Shaping a nanobody against glutaredoxin

A tyrosine sits immediately before the first active-site cysteine of this glutaredoxin, offering a binder both an aromatic ring and a hydroxyl group. Around it lie a proline, a second tyrosine and several loops carrying polar residues.

The target sequence is: MAMTKTKELVSSNAVVVFSKTYCPYCTSVKKLLDQLGAKYKVVELDTESDGSEIQTALAEWTGQRTVPNVFIGGKHIGGCDSTTAKHSQGQLVPLLTEAGAV

The starting nanobody is: EVQLVESGGRLVRTGGSLRLSCAASGYISSTYNAGWFRQAPGKEREVVAAIFSRGSPTWYADSVKGRFTISRDNAKNTVYLQMNSLKPEDTAVYYCAREPEDDYDDGGAGDFDYWGQGTQVTVSS

This is the structural model for those sequences.
Amino acid sequence: MAMTKTKELVSSNAVVVFSKTYCPYCTSVKKLLDQLGAKYKVVELDTESDGSEIQTALAEWTGQRTVPNVFIGGKHIGGCDSTTAKHSQGQLVPLLTEAGAV
Amino acid sequence: EVQLVESGGRLVRTGGSLRLSCAASGYISSTYNAGWFRQAPGKEREVVAAIFSRGSPTWYADSVKGRFTISRDNAKNTVYLQMNSLKPEDTAVYYCAREPEDDYDDGGAGDFDYWGQGTQVTVSS
């Protein structure tokens, strides 16, 4: 059930950030996306009743067990460092544009 | 196996201060994310403060911002919660927690897998 829900969240949204409310790395990614004017869905795993199951599904699916866990246009981007690196390399805005998020 | 032991909980008056300690034993990374949680009777456990290994950023729940400070001493393998200006609503069992490892390469937080047994803080009027 959690894997199906997780994949649907990713496929139904141009950008998904799996997050925890107390995580400063998650806050950094959200700030970057806000600065770029991107539309994104946030799933706060620490407040979701099935958040632990979703996090396990993400780890099985992508190999990443940590938050932030970012998807753009259905593609797994990675965490805070991966997302930030794509931006500094000029790759993030084109991905957001292709996904229709900006 | 990591064992966490909280200490320092006691009865204090409104407006008082208290410092909680969380000592760890067993195998411990020198880099780790840690948090303090609390649970009042009939309530769910809630995160109160967290400190992260990379850059040592801190996070505080709105209800304790400006009053509580999380810190750590890696030489003593201990995490602290300094609680000032205590209110009756701060009455709870306080738990320390740690993640089993940090993800430096991609900047991240995992799950808190290691927990202490708790220390009672009671704030009287």

The structures and binding effects described here all come from computation, and none is measured. Residues are numbered sequentially along each chain, without an antibody numbering scheme. A script picks the substitutions, and each mutant is compared with the template, the best design so far, which changes only when a mutant improves on it.

At the start, the binder's CDR2 loop lies against target Y22, P24 and Y25 and reaches target D81. Its CDR3 loop meets target K20, Y22, C23, V67 and the stretch from G79 to S82.

Problem: What does F to V at position 112, in CDR3, do?

Solution: The mutant is a poorer predicted binder. F112 rests against target Y22, whereas valine makes no lasting contact, probably because it is too short. Hydrogen bonds appear elsewhere, but binder D111 loses its salt bridge to target K20.

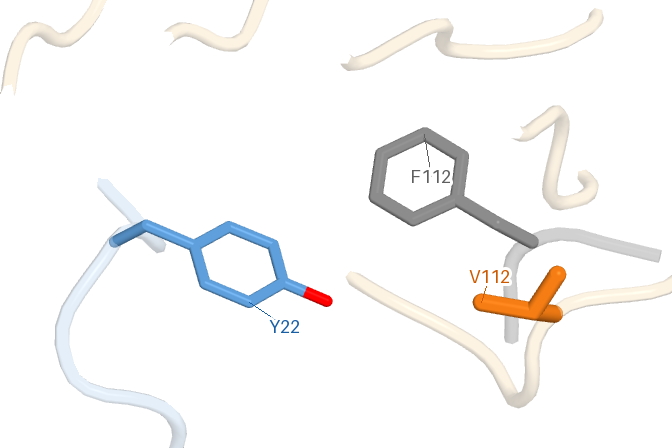
F to V at position 112 beside target Y22, with the old side chain gray, the new one orange and target residues blue. Here and below, any dashes link polar atoms that lie close in one sampled model; the discussion ignores those that don't recur across predictions.

Problem: How does a CDR3 charge reversal, D to R at position 105, fare?

Solution: It is predicted to be neutral, so the template stays. D105 only grazes target D81, and arginine finds no steady partner. An opposite charge nearby does not guarantee a salt bridge.

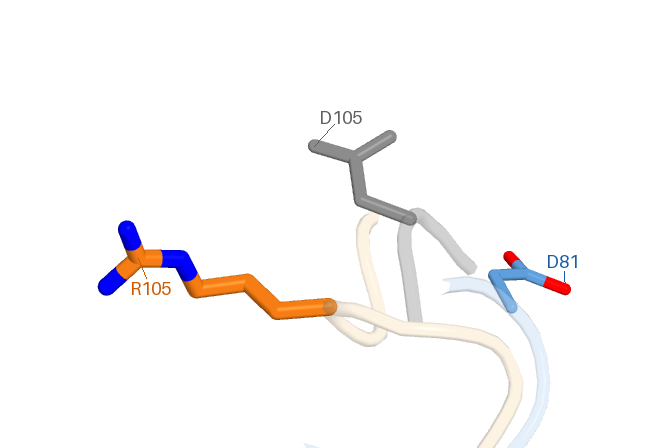
D to R at position 105, with target D81.

Problem: What follows from R to N at position 54 in CDR2, with Y to H at position 104 in CDR3?

Solution: This mutant is predicted to bind worse. R54 lies against target Y25, hydrogen bonds to it through the backbone and forms a salt bridge with target D81. Asparagine keeps none of this. Neither residue at 104 has a steady contact, so position 54 is the likelier cause, though the two are not separated.

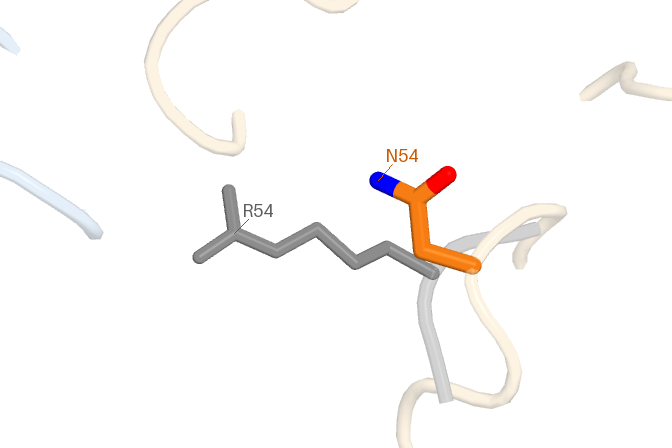
R to N at position 54, with the old binder laid onto the new pose and no target residue close enough to draw.

Problem: What about F to L at position 52 in CDR2, with G to A at position 107 in CDR3?

Solution: The pair is predicted to be damaging. In the template, F52 covers target Y22, P24 and Y25, while G107 skims the surface around target C80 and D81. The mutant cannot be placed reliably, so its contacts offer no explanation.

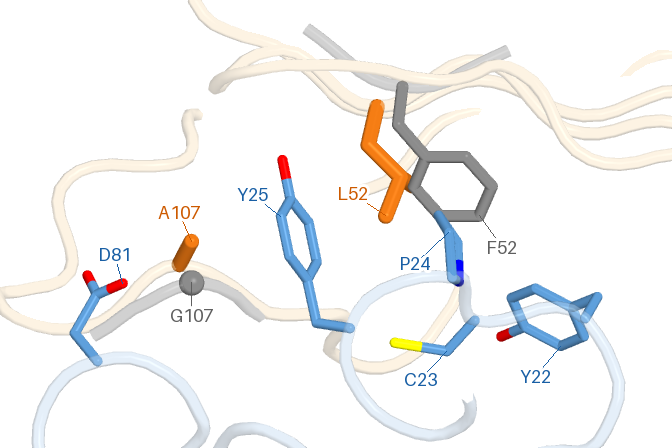
F to L at position 52 and G to A at position 107, with target Y22, C23, P24, Y25 and D81.

Problem: How does CDR3 take A to H at position 109 plus D to N at position 111?

Solution: The mutant is a better predicted binder and becomes the template. Histidine keeps alanine's backbone hydrogen bond to target V67, trades contact with target C23 for packing against Y22 and V67, and hydrogen bonds to Y22. N111 holds target K20 by a hydrogen bond in place of a salt bridge. A polar ring plausibly suits the tyrosine, but this mutant alone cannot divide the credit.

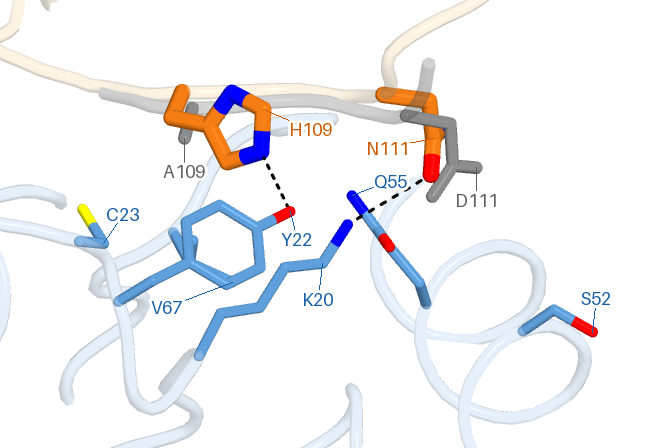
A to H at position 109 and D to N at position 111, with target K20, Y22, C23, S52, Q55 and V67.

Problem: What comes of S to G at position 53, in CDR2?

Solution: The substitution is predicted to be beneficial and is carried forward. Both residues merely brush target Y25, so local contacts do not explain it. Elsewhere, binder E101 gains a hydrogen bond to target Y25 and binder Y104 settles against target R65 and T66, while some backbone bonds to target C80 and D81 disappear. Glycine may let the loops rearrange.

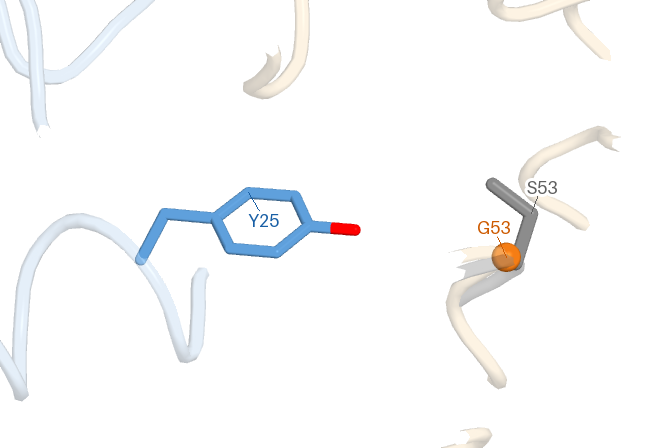
S to G at position 53, with target Y25.

Problem: What is the effect of R to H at position 54?

Solution: The mutant is predicted to bind far worse. Histidine preserves the contacts with target Y25 but loses the salt bridge to target D81, and the new contacts of binder E101 and Y104 vanish. A shorter, mostly uncharged side chain seems unable to serve both target residues.

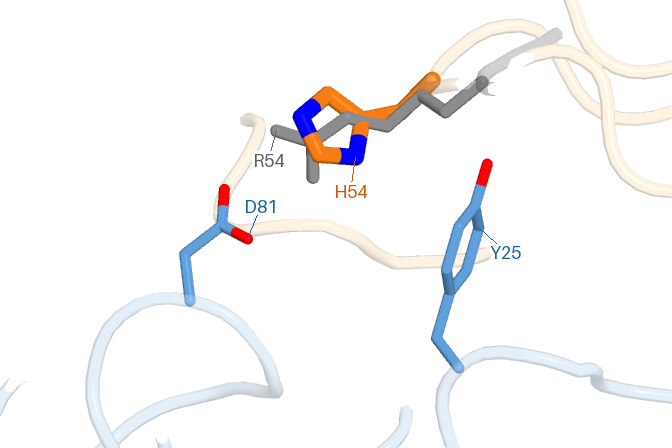
R to H at position 54, with target Y25 and D81.

Problem: How does H to L at position 109 turn out?

Solution: It is predicted to be strongly deleterious. Leucine sits against target K20, Y22 and C23 and keeps the backbone bond to target V67, but no longer packs against V67 and cannot hydrogen bond to Y22. Hydrophobic bulk alone appears insufficient.

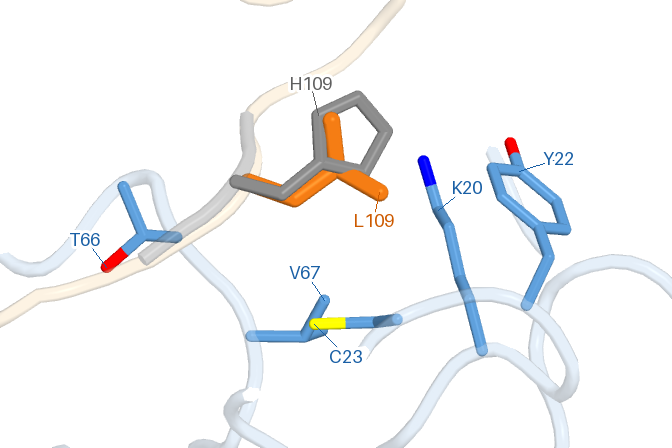
H to L at position 109, with target K20, Y22, C23, T66 and V67.

Problem: And H to G at position 109?

Solution: This is a much poorer predicted binder. Of histidine's contacts, only the backbone bond to target V67 survives, which suggests that the side chain supplies much of this position's value.

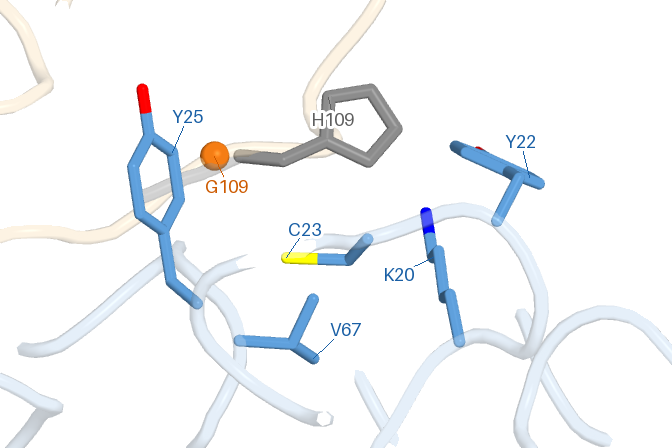
H to G at position 109, with target K20, Y22, C23, Y25 and V67.

Problem: What happens in CDR2 with F to L at position 52 and W to Y at position 59?

Solution: Together they are predicted to be highly damaging. Y59 still leans on target Y22, as tryptophan does, but L52 loses phenylalanine's hold on target Y22, P24 and Y25. The missing ring at 52 is a plausible cause, although either substitution may contribute.

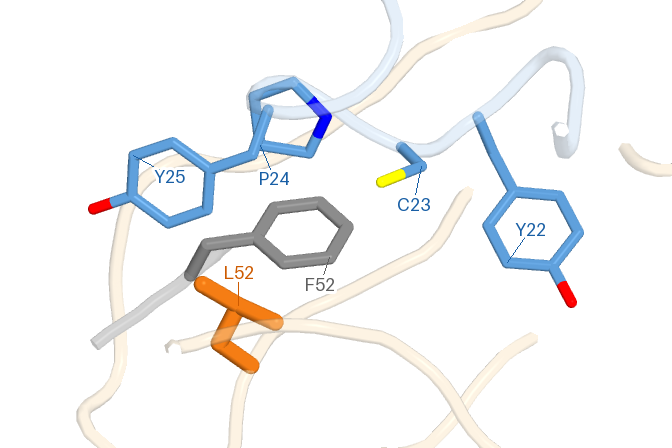
F to L at position 52, with target Y22, C23, P24 and Y25.

Problem: What does G to A at position 110, in CDR3, bring?

Solution: It is predicted to be advantageous and joins the template. Alanine retains glycine's backbone hydrogen bonds to target K20 and Q55 and adds packing against target R65 and T66. The methyl group apparently fills spare room without disturbing the loop.

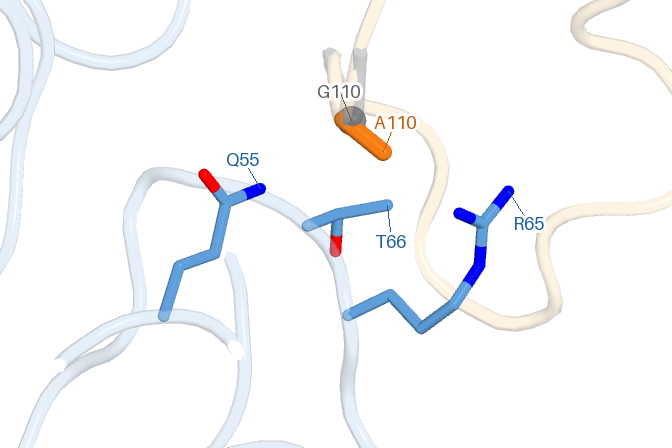
G to A at position 110, with target Q55, R65 and T66.

Problem: How does G to D at position 107 fare?

Solution: The mutant is predicted to bind much worse. G107 lightly touches target T66 and D81, and the aspartate version yields no trustworthy model of the complex. Crowding or repulsion from target D81 is possible, but remains a guess.

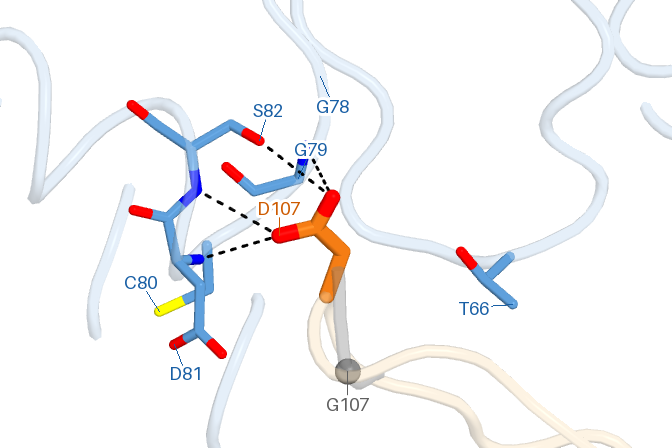
G to D at position 107, with target T66 and G78 through S82.

Problem: What about R to K at position 54 alongside N to H at position 111?

Solution: The result is a poorer predicted binder. Lysine reproduces arginine's contacts with target Y25 and D81, salt bridge included. H111 only grazes target K20, where asparagine makes a hydrogen bond, and binder E101 lets go of target Y25. These losses may explain the decline, but lysine cannot be cleared.

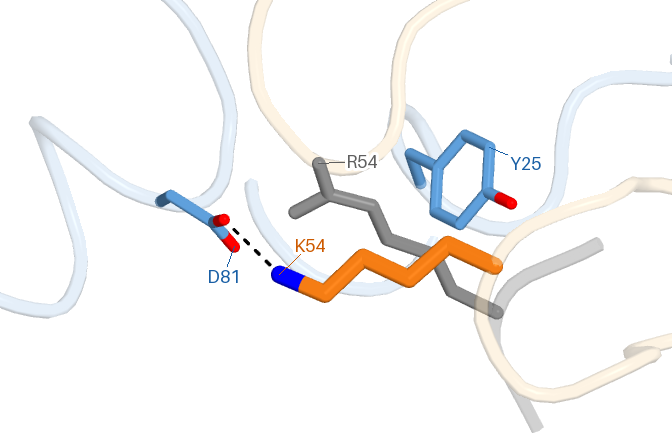
R to K at position 54, with target Y25 and D81.

Problem: What does G to D at position 53 do?

Solution: It is predicted to be deleterious. In the current template, the G53 backbone hydrogen bonds to target Y25. Aspartate scarcely meets that ring, and binder E101 loses its bond there too. With serine also behind glycine, this spot seems to favor having no side chain.

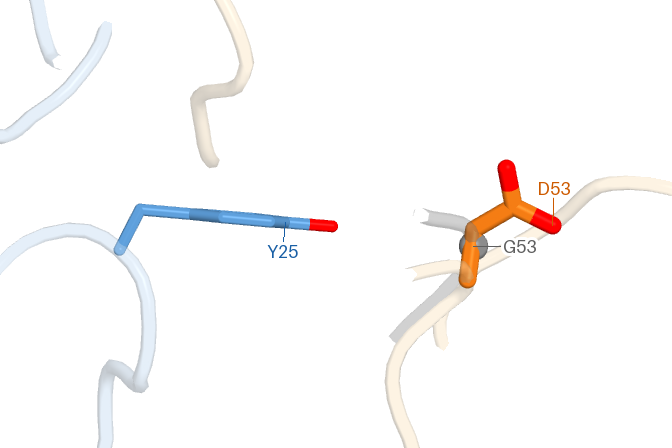
G to D at position 53, with target Y25.

Problem: How do F to T at position 52 and W to Q at position 59 work out?

Solution: This mutant is predicted to bind far worse. T52 touches target P24 and Y25 but no longer Y22. Q59 keeps contact with target Y22, reaches P24, and hydrogen bonds to target T27 and the T21 backbone. The new polar contacts apparently cannot replace broad aromatic surfaces, though neither substitution is tested alone.

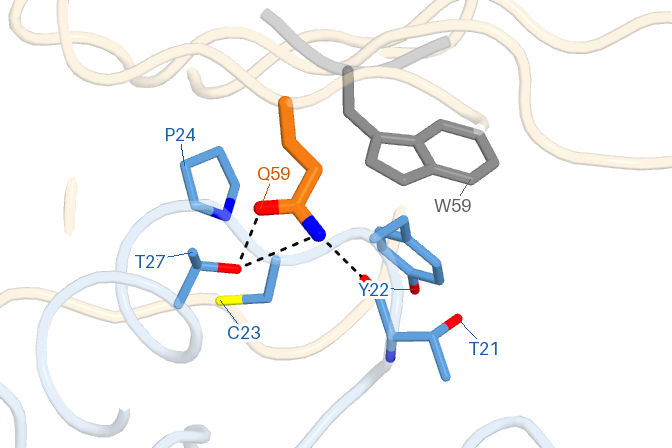
W to Q at position 59, with target T21, Y22, C23, P24 and T27.

Problem: What follows from D to Q at position 106, in CDR3?

Solution: The substitution is predicted to be damaging. D106 hydrogen bonds to the backbone of target G79, D81 and S82, and to the S82 side chain. Glutamine merely rests against D81. Backbone NH groups at the start of a helix often welcome a carboxylate, which may be why aspartate suits this spot despite the like charge of target D81.

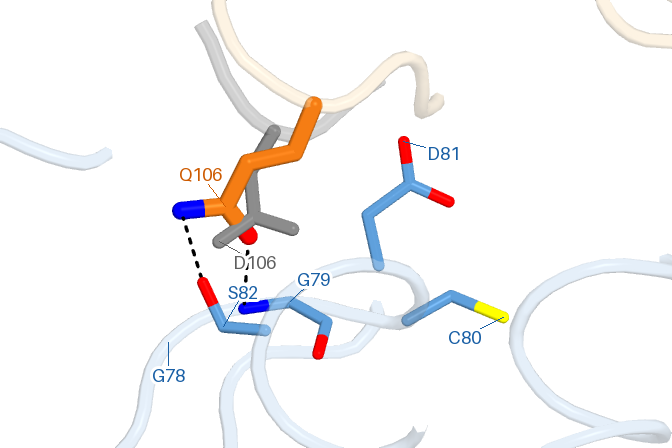
D to Q at position 106, with target G78 through S82.

Problem: What is the effect of H to S at position 109?

Solution: Serine gives a much poorer predicted binder. It keeps the backbone bond to target V67 and touches target C23, as alanine does, but loses histidine's contacts with target Y22. Polarity without reach seems inadequate.

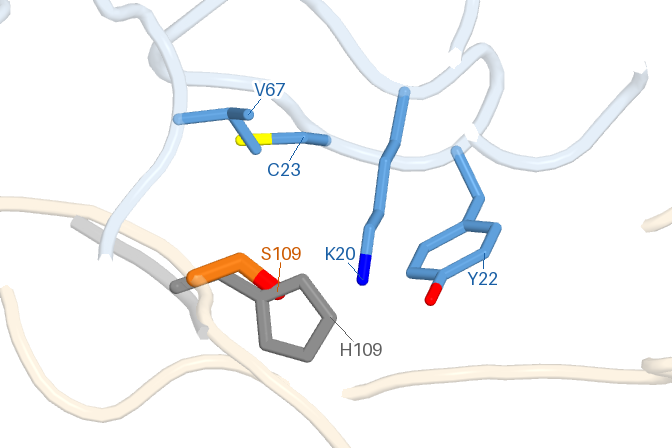
H to S at position 109, with target K20, Y22, C23 and V67.

Problem: How does F to M at position 112 turn out?

Solution: It is predicted to be severely deleterious. Methionine replaces a ring that lies against target Y22, and no dependable pose emerges to show the consequences. Taken with valine, the result hints that this position needs an aromatic side chain.

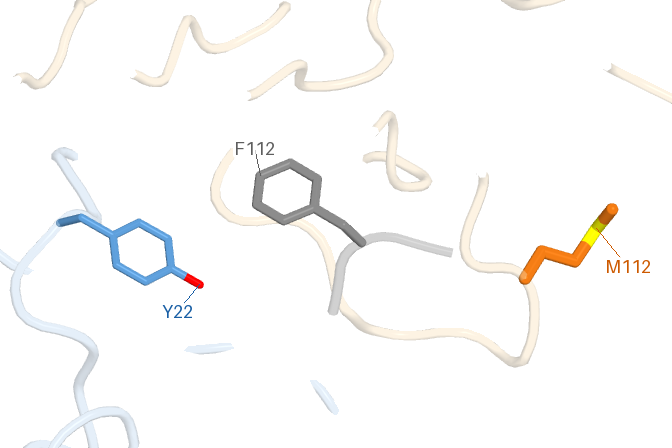
F to M at position 112 beside target Y22, with the mutant laid onto the earlier design's pose.

The best design overall carries S to G at position 53, A to H at position 109, G to A at position 110 and D to N at position 111. It is a far better predicted binder than the start, and its interface is modelled with confidence.

Its sequence is: EVQLVESGGRLVRTGGSLRLSCAASGYISSTYNAGWFRQAPGKEREVVAAIFGRGSPTWYADSVKGRFTISRDNAKNTVYLQMNSLKPEDTAVYYCAREPEDDYDDGGHANFDYWGQGTQVTVSS

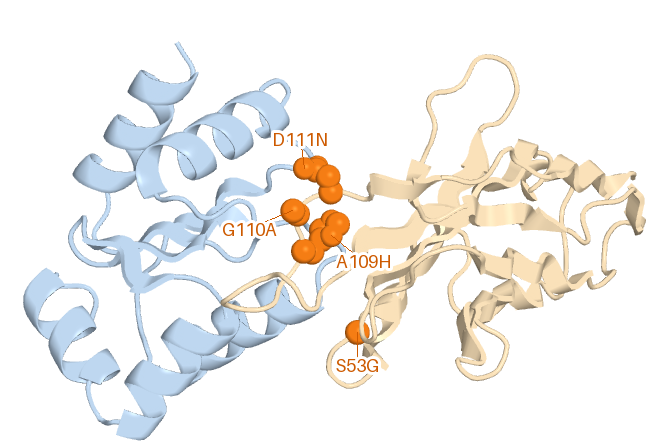
The whole final complex, with the target pale blue, the binder pale orange and side chains that differ from the start as orange spheres.

The predictions favor a binder that surrounds target Y22 with rings, here F52, W59, H109 and F112, with F52 also covering target P24 and Y25. At binder position 109, histidine combines packing with a hydrogen bond to that tyrosine, which leucine, glycine and serine do not.

Around this core, they favor a long, positive side chain at binder position 54, with arginine spanning target Y25 and D81, and an aspartate at 106 against the target backbone from G79 to S82. Glycine suits binder position 53, alanine at 110 fits against target R65 and T66, and asparagine at 111 keeps a hydrogen bond to target K20, though its separate benefit is untested.

The changes to avoid, by these predictions, are replacing the binder's rings with aliphatic or small polar side chains, removing the charge at 54 or 106, and putting aspartate in place of glycine at 53 or 107.